Engineer: How does a nanobody grip a helical surface where exposed hydrophobic side chains lie among acidic and polar ones? The target is the IstB-like ATP binding N-terminal domain from Bacillota.

Target sequence: MTNQSTIDKLIEMHLTAMADAFRIQMDDPAMKEVPFEDRFGMLVDVEYSNRKNNRLKRLSLNSQMPASQRLITILDES

Starting nanobody: EVQLVESGGGLVKPGGSLRLSCAASGFDFGPLLMFWFRQAPGKEREFVSAISLFRTTYYADSVKGRFTISRDNAKNSLYLQMNSLRAEDTAVYYCVTWDNYDGRLYSYWGQGTLVTVSS

In silico complex, binder last:
Amino acid sequence: MTNQSTIDKLIEMHLTAMADAFRIQMDDPAMKEVPFEDRFGMLVDVEYSNRKNNRLKRLSLNSQMPASQRLITILDES
Amino acid sequence: EVQLVESGGGLVKPGGSLRLSCAASGFDFGPLLMFWFRQAPGKEREFVSAISLFRTTYYADSVKGRFTISRDNAKNSLYLQMNSLRAEDTAVYYCVTWDNYDGRLYSYWGQGTLVTVSS
Repeated sequence: MTNQSTIDKLIEMHLTAMADAFRIQMDDPAMKEVPFEDRFGMLVDVEYSNRKNNRLKRLSLNSQMPASQRLITILDES
Repeated sequence: EVQLVESGGGLVKPGGSLRLSCAASGFDFGPLLMFWFRQAPGKEREFVSAISLFRTTYYADSVKGRFTISRDNAKNSLYLQMNSLRAEDTAVYYCVTWDNYDGRLYSYWGQGTLVTVSS
């Protein structure tokens, strides 16, 4: 209940990576044993990293290099 | 193909040391929060350690002071140095990350490597 409202607000604030990380934490019982301060730090780390990664993509485009060549992650289809 | 492959598990006596490795292929570790989890037979999975891209480290209370997580982004590899091993550390150890696919984060897990601490 409150968790979905929190997720919805994070998405509205354009903190989508943080929102996804929070959902993963809630769905994994092993994360419940982790102290709140550590879990929160992980959320911040994920969102911060995502924003730095997007900044690098924008700088690469400004240098006229294709962004797709630097940060592509390919999921296993099998 | 995205893969996480753990190695370095084995049999070790109490008080001994072991170093686990996790090699990633098909994606870049650099921007990712990386985790070790473990699961002993008949028990629930538990968090062991995590390390951020800025090398901020997190440890479960049960392993603090004995285990050290590290990463080498140039080699796309994650490590867990395990010292002062105890019987209760016996488990399959998993390398885990949260990575982006199509705008969303998902959990990715390796196959695991077995650590047995026994006389």

Analyst: It has to cover the greasy patches without burying polar groups that lack partners. All structures and binding outcomes here are computational predictions, not measurements.

Engineer: What does L53N+R55G do to the binder?

Analyst: Binder L53 in CDR2 rests on target S49, while R55 has no lasting contact. Predicted binding is improved, and this becomes the working design. The new asparagine hydrogen-bonds to target S49 and the pose shifts, but either mutation could be responsible.

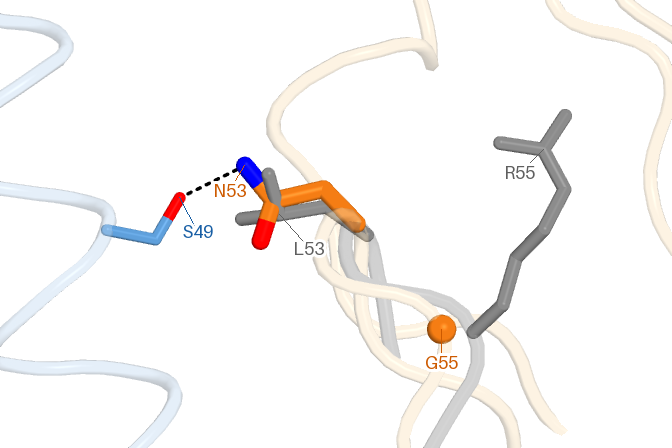
L53N+R55G near target S49, with old side chains gray, new ones orange and target residues blue. In every panel, a dashed line is a polar contact in that particular model; some don't hold up in repeat predictions, and the text doesn't count them.

Engineer: And F27L+L105V?

Analyst: F27 grazes target Q69; L105 in CDR3 lies against target A17 and D20, its backbone hydrogen-bonding to the latter. Computed binding goes down, so the pair is dropped. Valine keeps those contacts and adds target V46, but the pose moves, separating binder L33 from target V46 and binder S52 from target D45. Those losses may outweigh the gains.

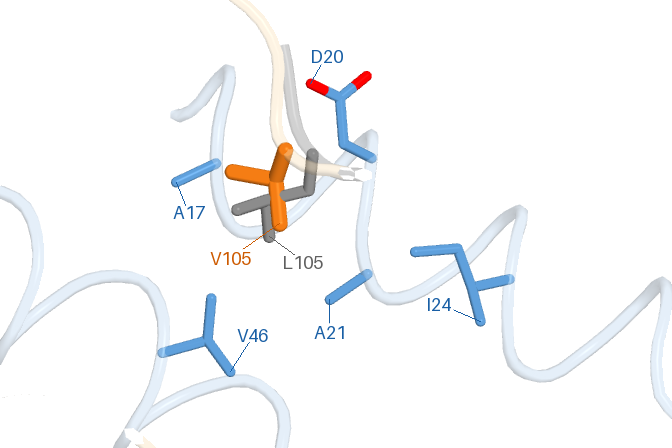
L105V with target A17, D20 and V46.

Engineer: What about Y59K+Y106F?

Analyst: Y59 has no regular partner, and Y106 only brushes target I24. Predicted binding is essentially unchanged, and the working design stays. Despite a shifted pose, both replacements remain peripheral, which probably explains the indifference.

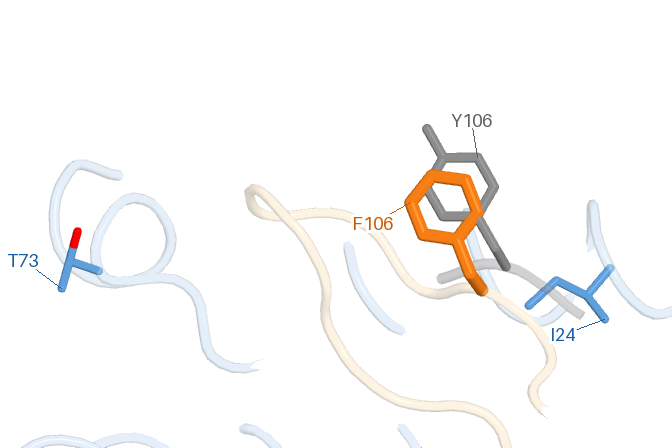
Y106F with target I24 and T73.

Engineer: How does W98Y+Y101G+Y106R fare in CDR3?

Analyst: W98 covers target A21, I24, Q25 and V46, Y101 meets target R70 and L71, and Y106 skims target I24. The mutant is strongly disfavored by the calculation and discarded. It has no reliable placement, so lost aromatic packing is only a plausible cause.

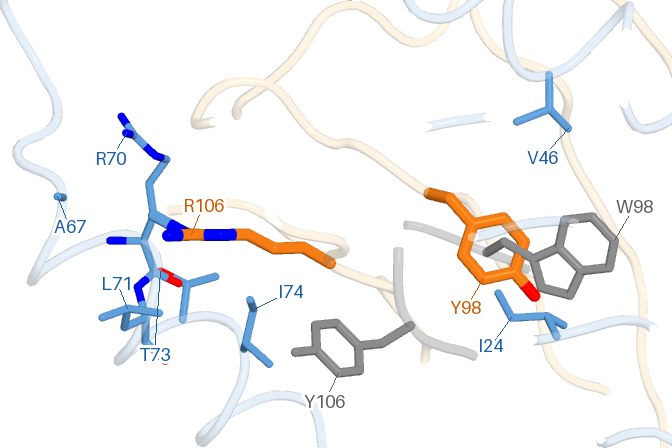
W98Y and Y106R with target I24, V46, R70 and L71.

Engineer: What happens with G26Y+A50V?

Analyst: G26 makes no persistent contact, and A50 just reaches target M42. Computed binding goes down sharply, and neither is kept. With the pose uncertain, contacts cannot explain this, though larger side chains might strain the loop or crowd the interface.

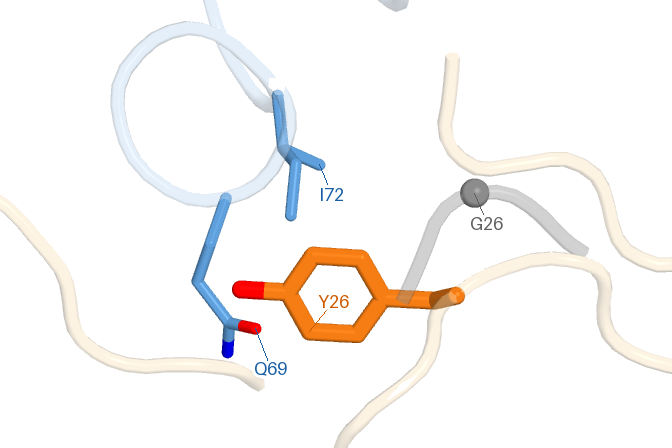
G26Y laid onto the earlier pose, near target Q69 and I72.

Engineer: And Y58K+R104H?

Analyst: Y58 sits against target D38 and M42 and hydrogen-bonds to target D45. R104 forms a salt bridge with target D20, close to the like charge of target R23. The pair is expected to reduce affinity greatly and is set aside. No dependable pose emerges; losing tyrosine's ring and hydroxyl may matter, but that change is not isolated.

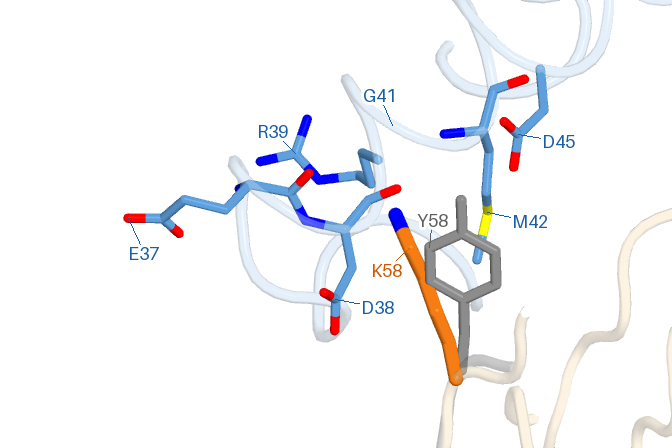
Y58K superimposed on the earlier pose, with target D38, M42 and D45.

Engineer: What of Y58M+L105W+Y108T?

Analyst: Y58 and L105 have the partners already described, and Y108 leans on target T73. Predicted binding is much reduced, so the working design stands. The mutant cannot be placed confidently. Methionine lacks the hydroxyl that bonds to target D45, and tryptophan may be too bulky beside target A17.

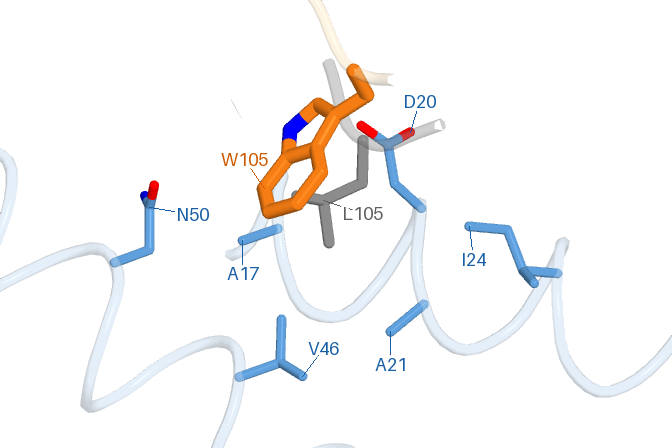
L105W overlaid on the earlier pose, with target A17, D20 and A21.

Engineer: Suppose binder position 53 returns to leucine, in N53L+D99T?

Analyst: Binder N53 hydrogen-bonds to target S49; D99 has no stable contact. This is expected to enhance affinity, and both mutations are carried forward. Leucine packs against target S49 and N53, while threonine finds no partner. In the shifted pose, binder F29 reaches target K57 and binder L32 meets target S49 and N50, although binder R45 loses its salt bridge. The asparagine's hydrogen bond therefore seems dispensable.

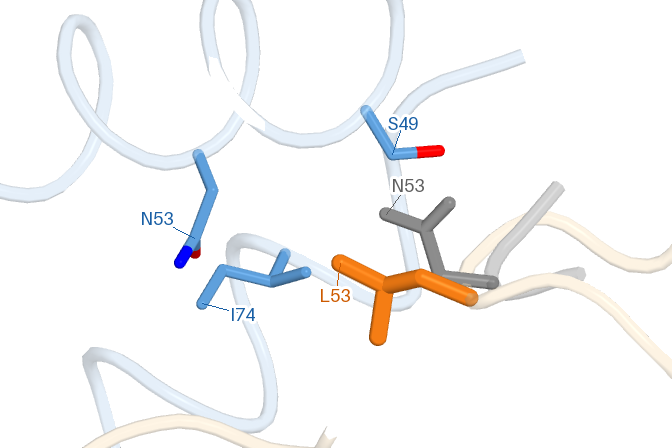
N53L with target S49, N53 and I74, the old binder laid onto the new pose.

Engineer: What comes of S52N+Y58I+R104D?

Analyst: S52 touches target D45, Y58 engages target D38, G41, M42 and D45, and R104 pairs with target D20. The combination is expected to hurt badly and is not adopted. Asparagine gains a hydrogen bond to target D45, but isoleucine retains only target D38, and aspartate faces the negative target D20. Lost tyrosine contacts and charge repulsion probably both contribute.

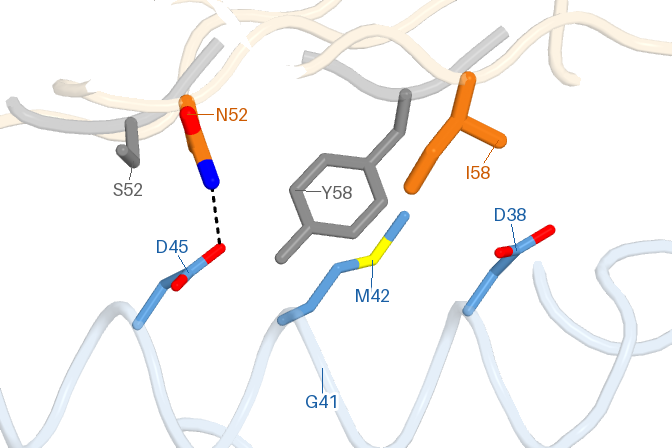
Y58I and S52N with target D38, G41, M42 and D45.

Engineer: And F29V+F35L in CDR1?

Analyst: F29 lies on target N53 and K57, and F35 on target M31 and M42. Computed binding goes down steeply, so both phenylalanines stay. The pose shifts and neither replacement holds a contact, suggesting they are too short to reach.

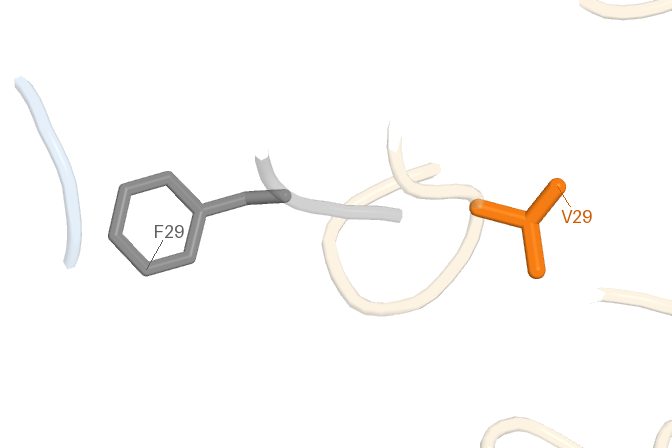
F29V, with the old binder laid onto the new pose and no target residue close enough to draw.

Engineer: How about L32Y+N100L+L105V?

Analyst: L32 contacts target S49 and N50, N100 hydrogen-bonds to target N50, and L105 now touches target D20, A21 and I24. The mutant is favored by the calculation and becomes the working design. Tyrosine adds packing on target V46 and hydrogen bonds to target N50 and N53, which binder L100 merely grazes. Valine fits against target A17, D20 and V46, keeping the backbone bond. Tyrosine plausibly suits this partly polar patch, though no mutation can take sole credit.

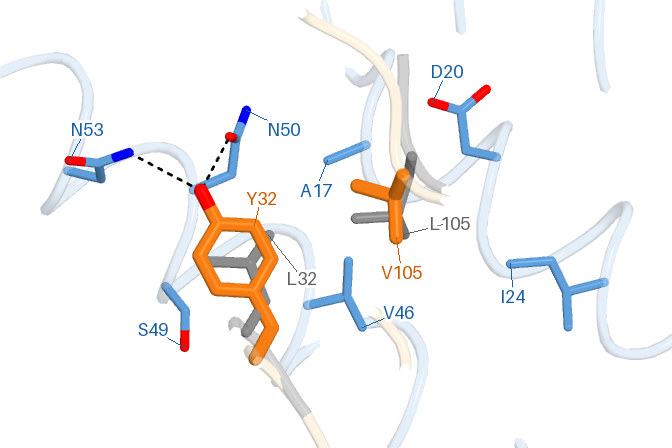
L105V and L32Y with target A17, D20, V46, N50 and N53.

Engineer: What does F29L+V105N do?

Analyst: F29 now nestles among target N53, A67, R70, L71 and I74, and V105 has the contacts just described. Predicted binding is greatly reduced, and the pair is rejected. No trustworthy pose results, but a polar amide may be poorly suited to the space by target A17 and V46.

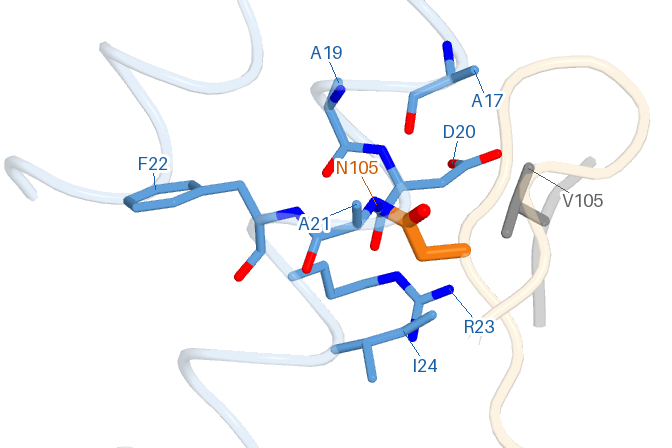
V105N placed on the earlier pose, with target A17, D20 and A21.

Engineer: And W98L+S107R?

Analyst: W98 spans target A21, I24, Q25, M31, M42 and V46, while S107 touches target I24. Computed binding holds about level, and neither is retained. Leucine keeps only target I24; arginine also touches it and forms a salt bridge with target D28. That charge pair may offset the lost packing.

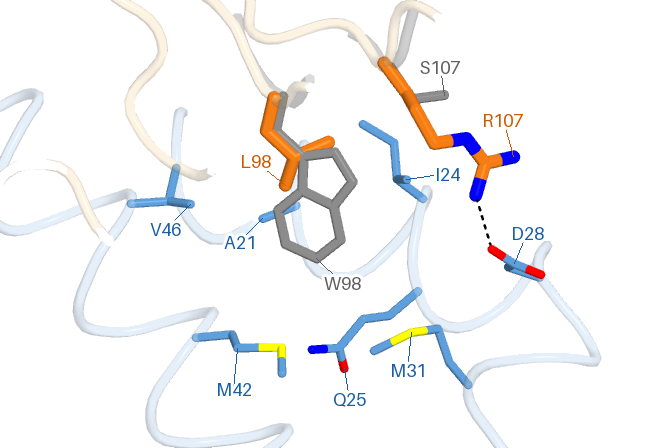
W98L+S107R with target I24, D28, M31 and M42.

Engineer: What about F29D+Y32L?

Analyst: F29 occupies its cluster around target L71, and Y32 hydrogen-bonds to target N50 and N53. Predicted binding is about the same, leaving the working design in place. Aspartate forms a salt bridge with target K57, and leucine rests on target S49 and N50 without those bonds. The bridge and added packing by binder L33 and L53 may compensate.

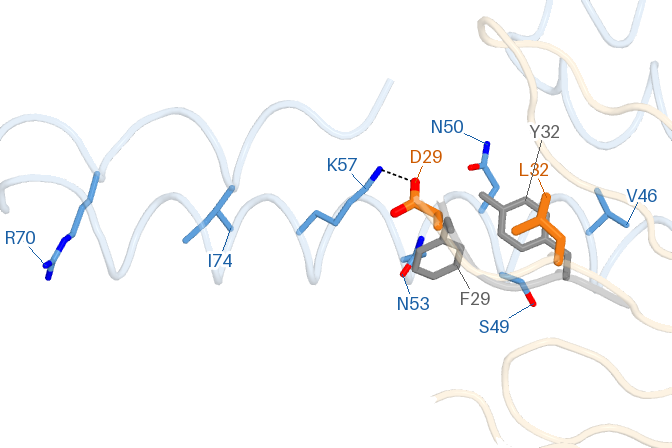
F29D+Y32L with target S49, N50, N53 and K57.

Engineer: How does Y32F+F35E turn out?

Analyst: Y32 packs around target V46 besides making its hydrogen bonds, and F35 covers target M42. The pair is heavily disfavored by the calculation and dropped. Phenylalanine preserves the packing without the bonds, while glutamate scarcely reaches target M31. Since the previous mutant tolerates losing those bonds, a charge beside the methionines is the likelier cause.

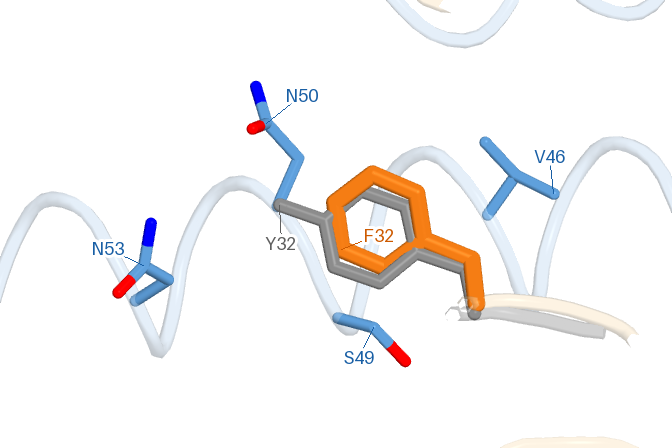
Y32F with target V46, S49, N50 and N53.

Engineer: And S52G+R104F?

Analyst: S52 lies against target D45, and R104 bridges to target D20. The calculation shows no clear preference, so the working design is kept. Both replacements make only glancing contact with those partners. The salt bridge may be worth little because target R23 repels the arginine.

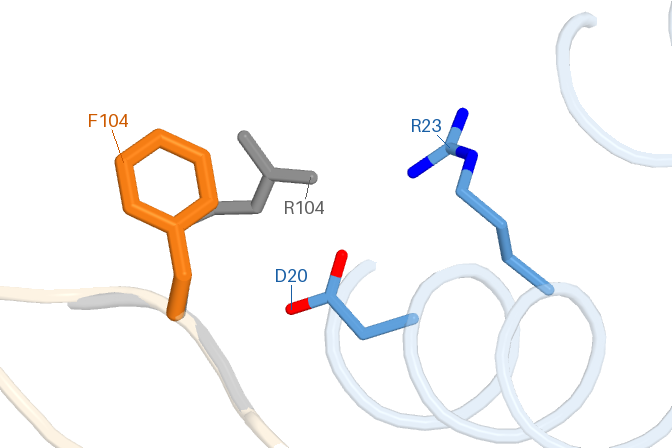
R104F with target D20 and R23.

Engineer: Which design comes out best overall?

Analyst: The one carrying L32Y+R55G+D99T+N100L+L105V. Its predicted binding is greatly improved over the start, and its interface is modelled with confidence.

Final sequence: EVQLVESGGGLVKPGGSLRLSCAASGFDFGPYLMFWFRQAPGKEREFVSAISLFGTTYYADSVKGRFTISRDNAKNSLYLQMNSLRAEDTAVYYCVTWTLYDGRVYSYWGQGTLVTVSS

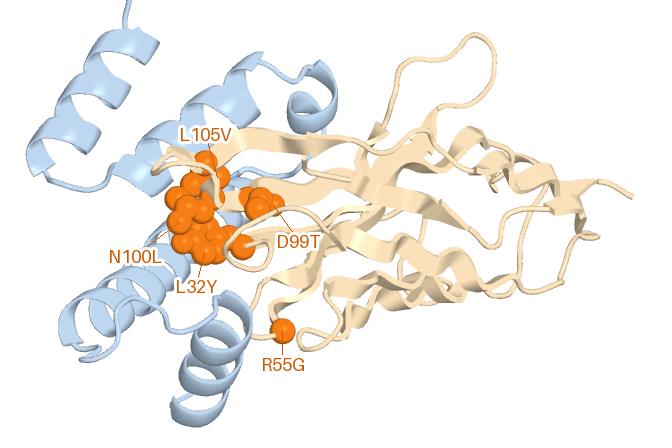
The whole final complex, target pale blue and binder pale orange, with side chains that differ from the start as orange spheres.

Engineer: So what does this target want from a binder?

Analyst: The predictions favor hydrophobic cover over target M31, M42 and V46, supplied by binder L33, F35, F37, F47 and W98, with binder F29, L53 and F54 covering the target helix around L71 and I74. They favor tyrosine where packing meets polar groups: at binder 58 beside target D45 and, less strictly, at binder 32 beside target N50 and N53. Binder 105 appears to suit a modest aliphatic side chain, with its backbone bonded to target D20.

Packing at binder 29 or 98 seems exchangeable when a salt bridge forms to target K57 or D28, and binder R104 looks replaceable. The predictions argue against replacing binder Y58, shrinking or charging F35, putting tryptophan or asparagine at 105, or facing target D20 with an acid. Because every mutant combines mutations, each of these preferences remains an inference.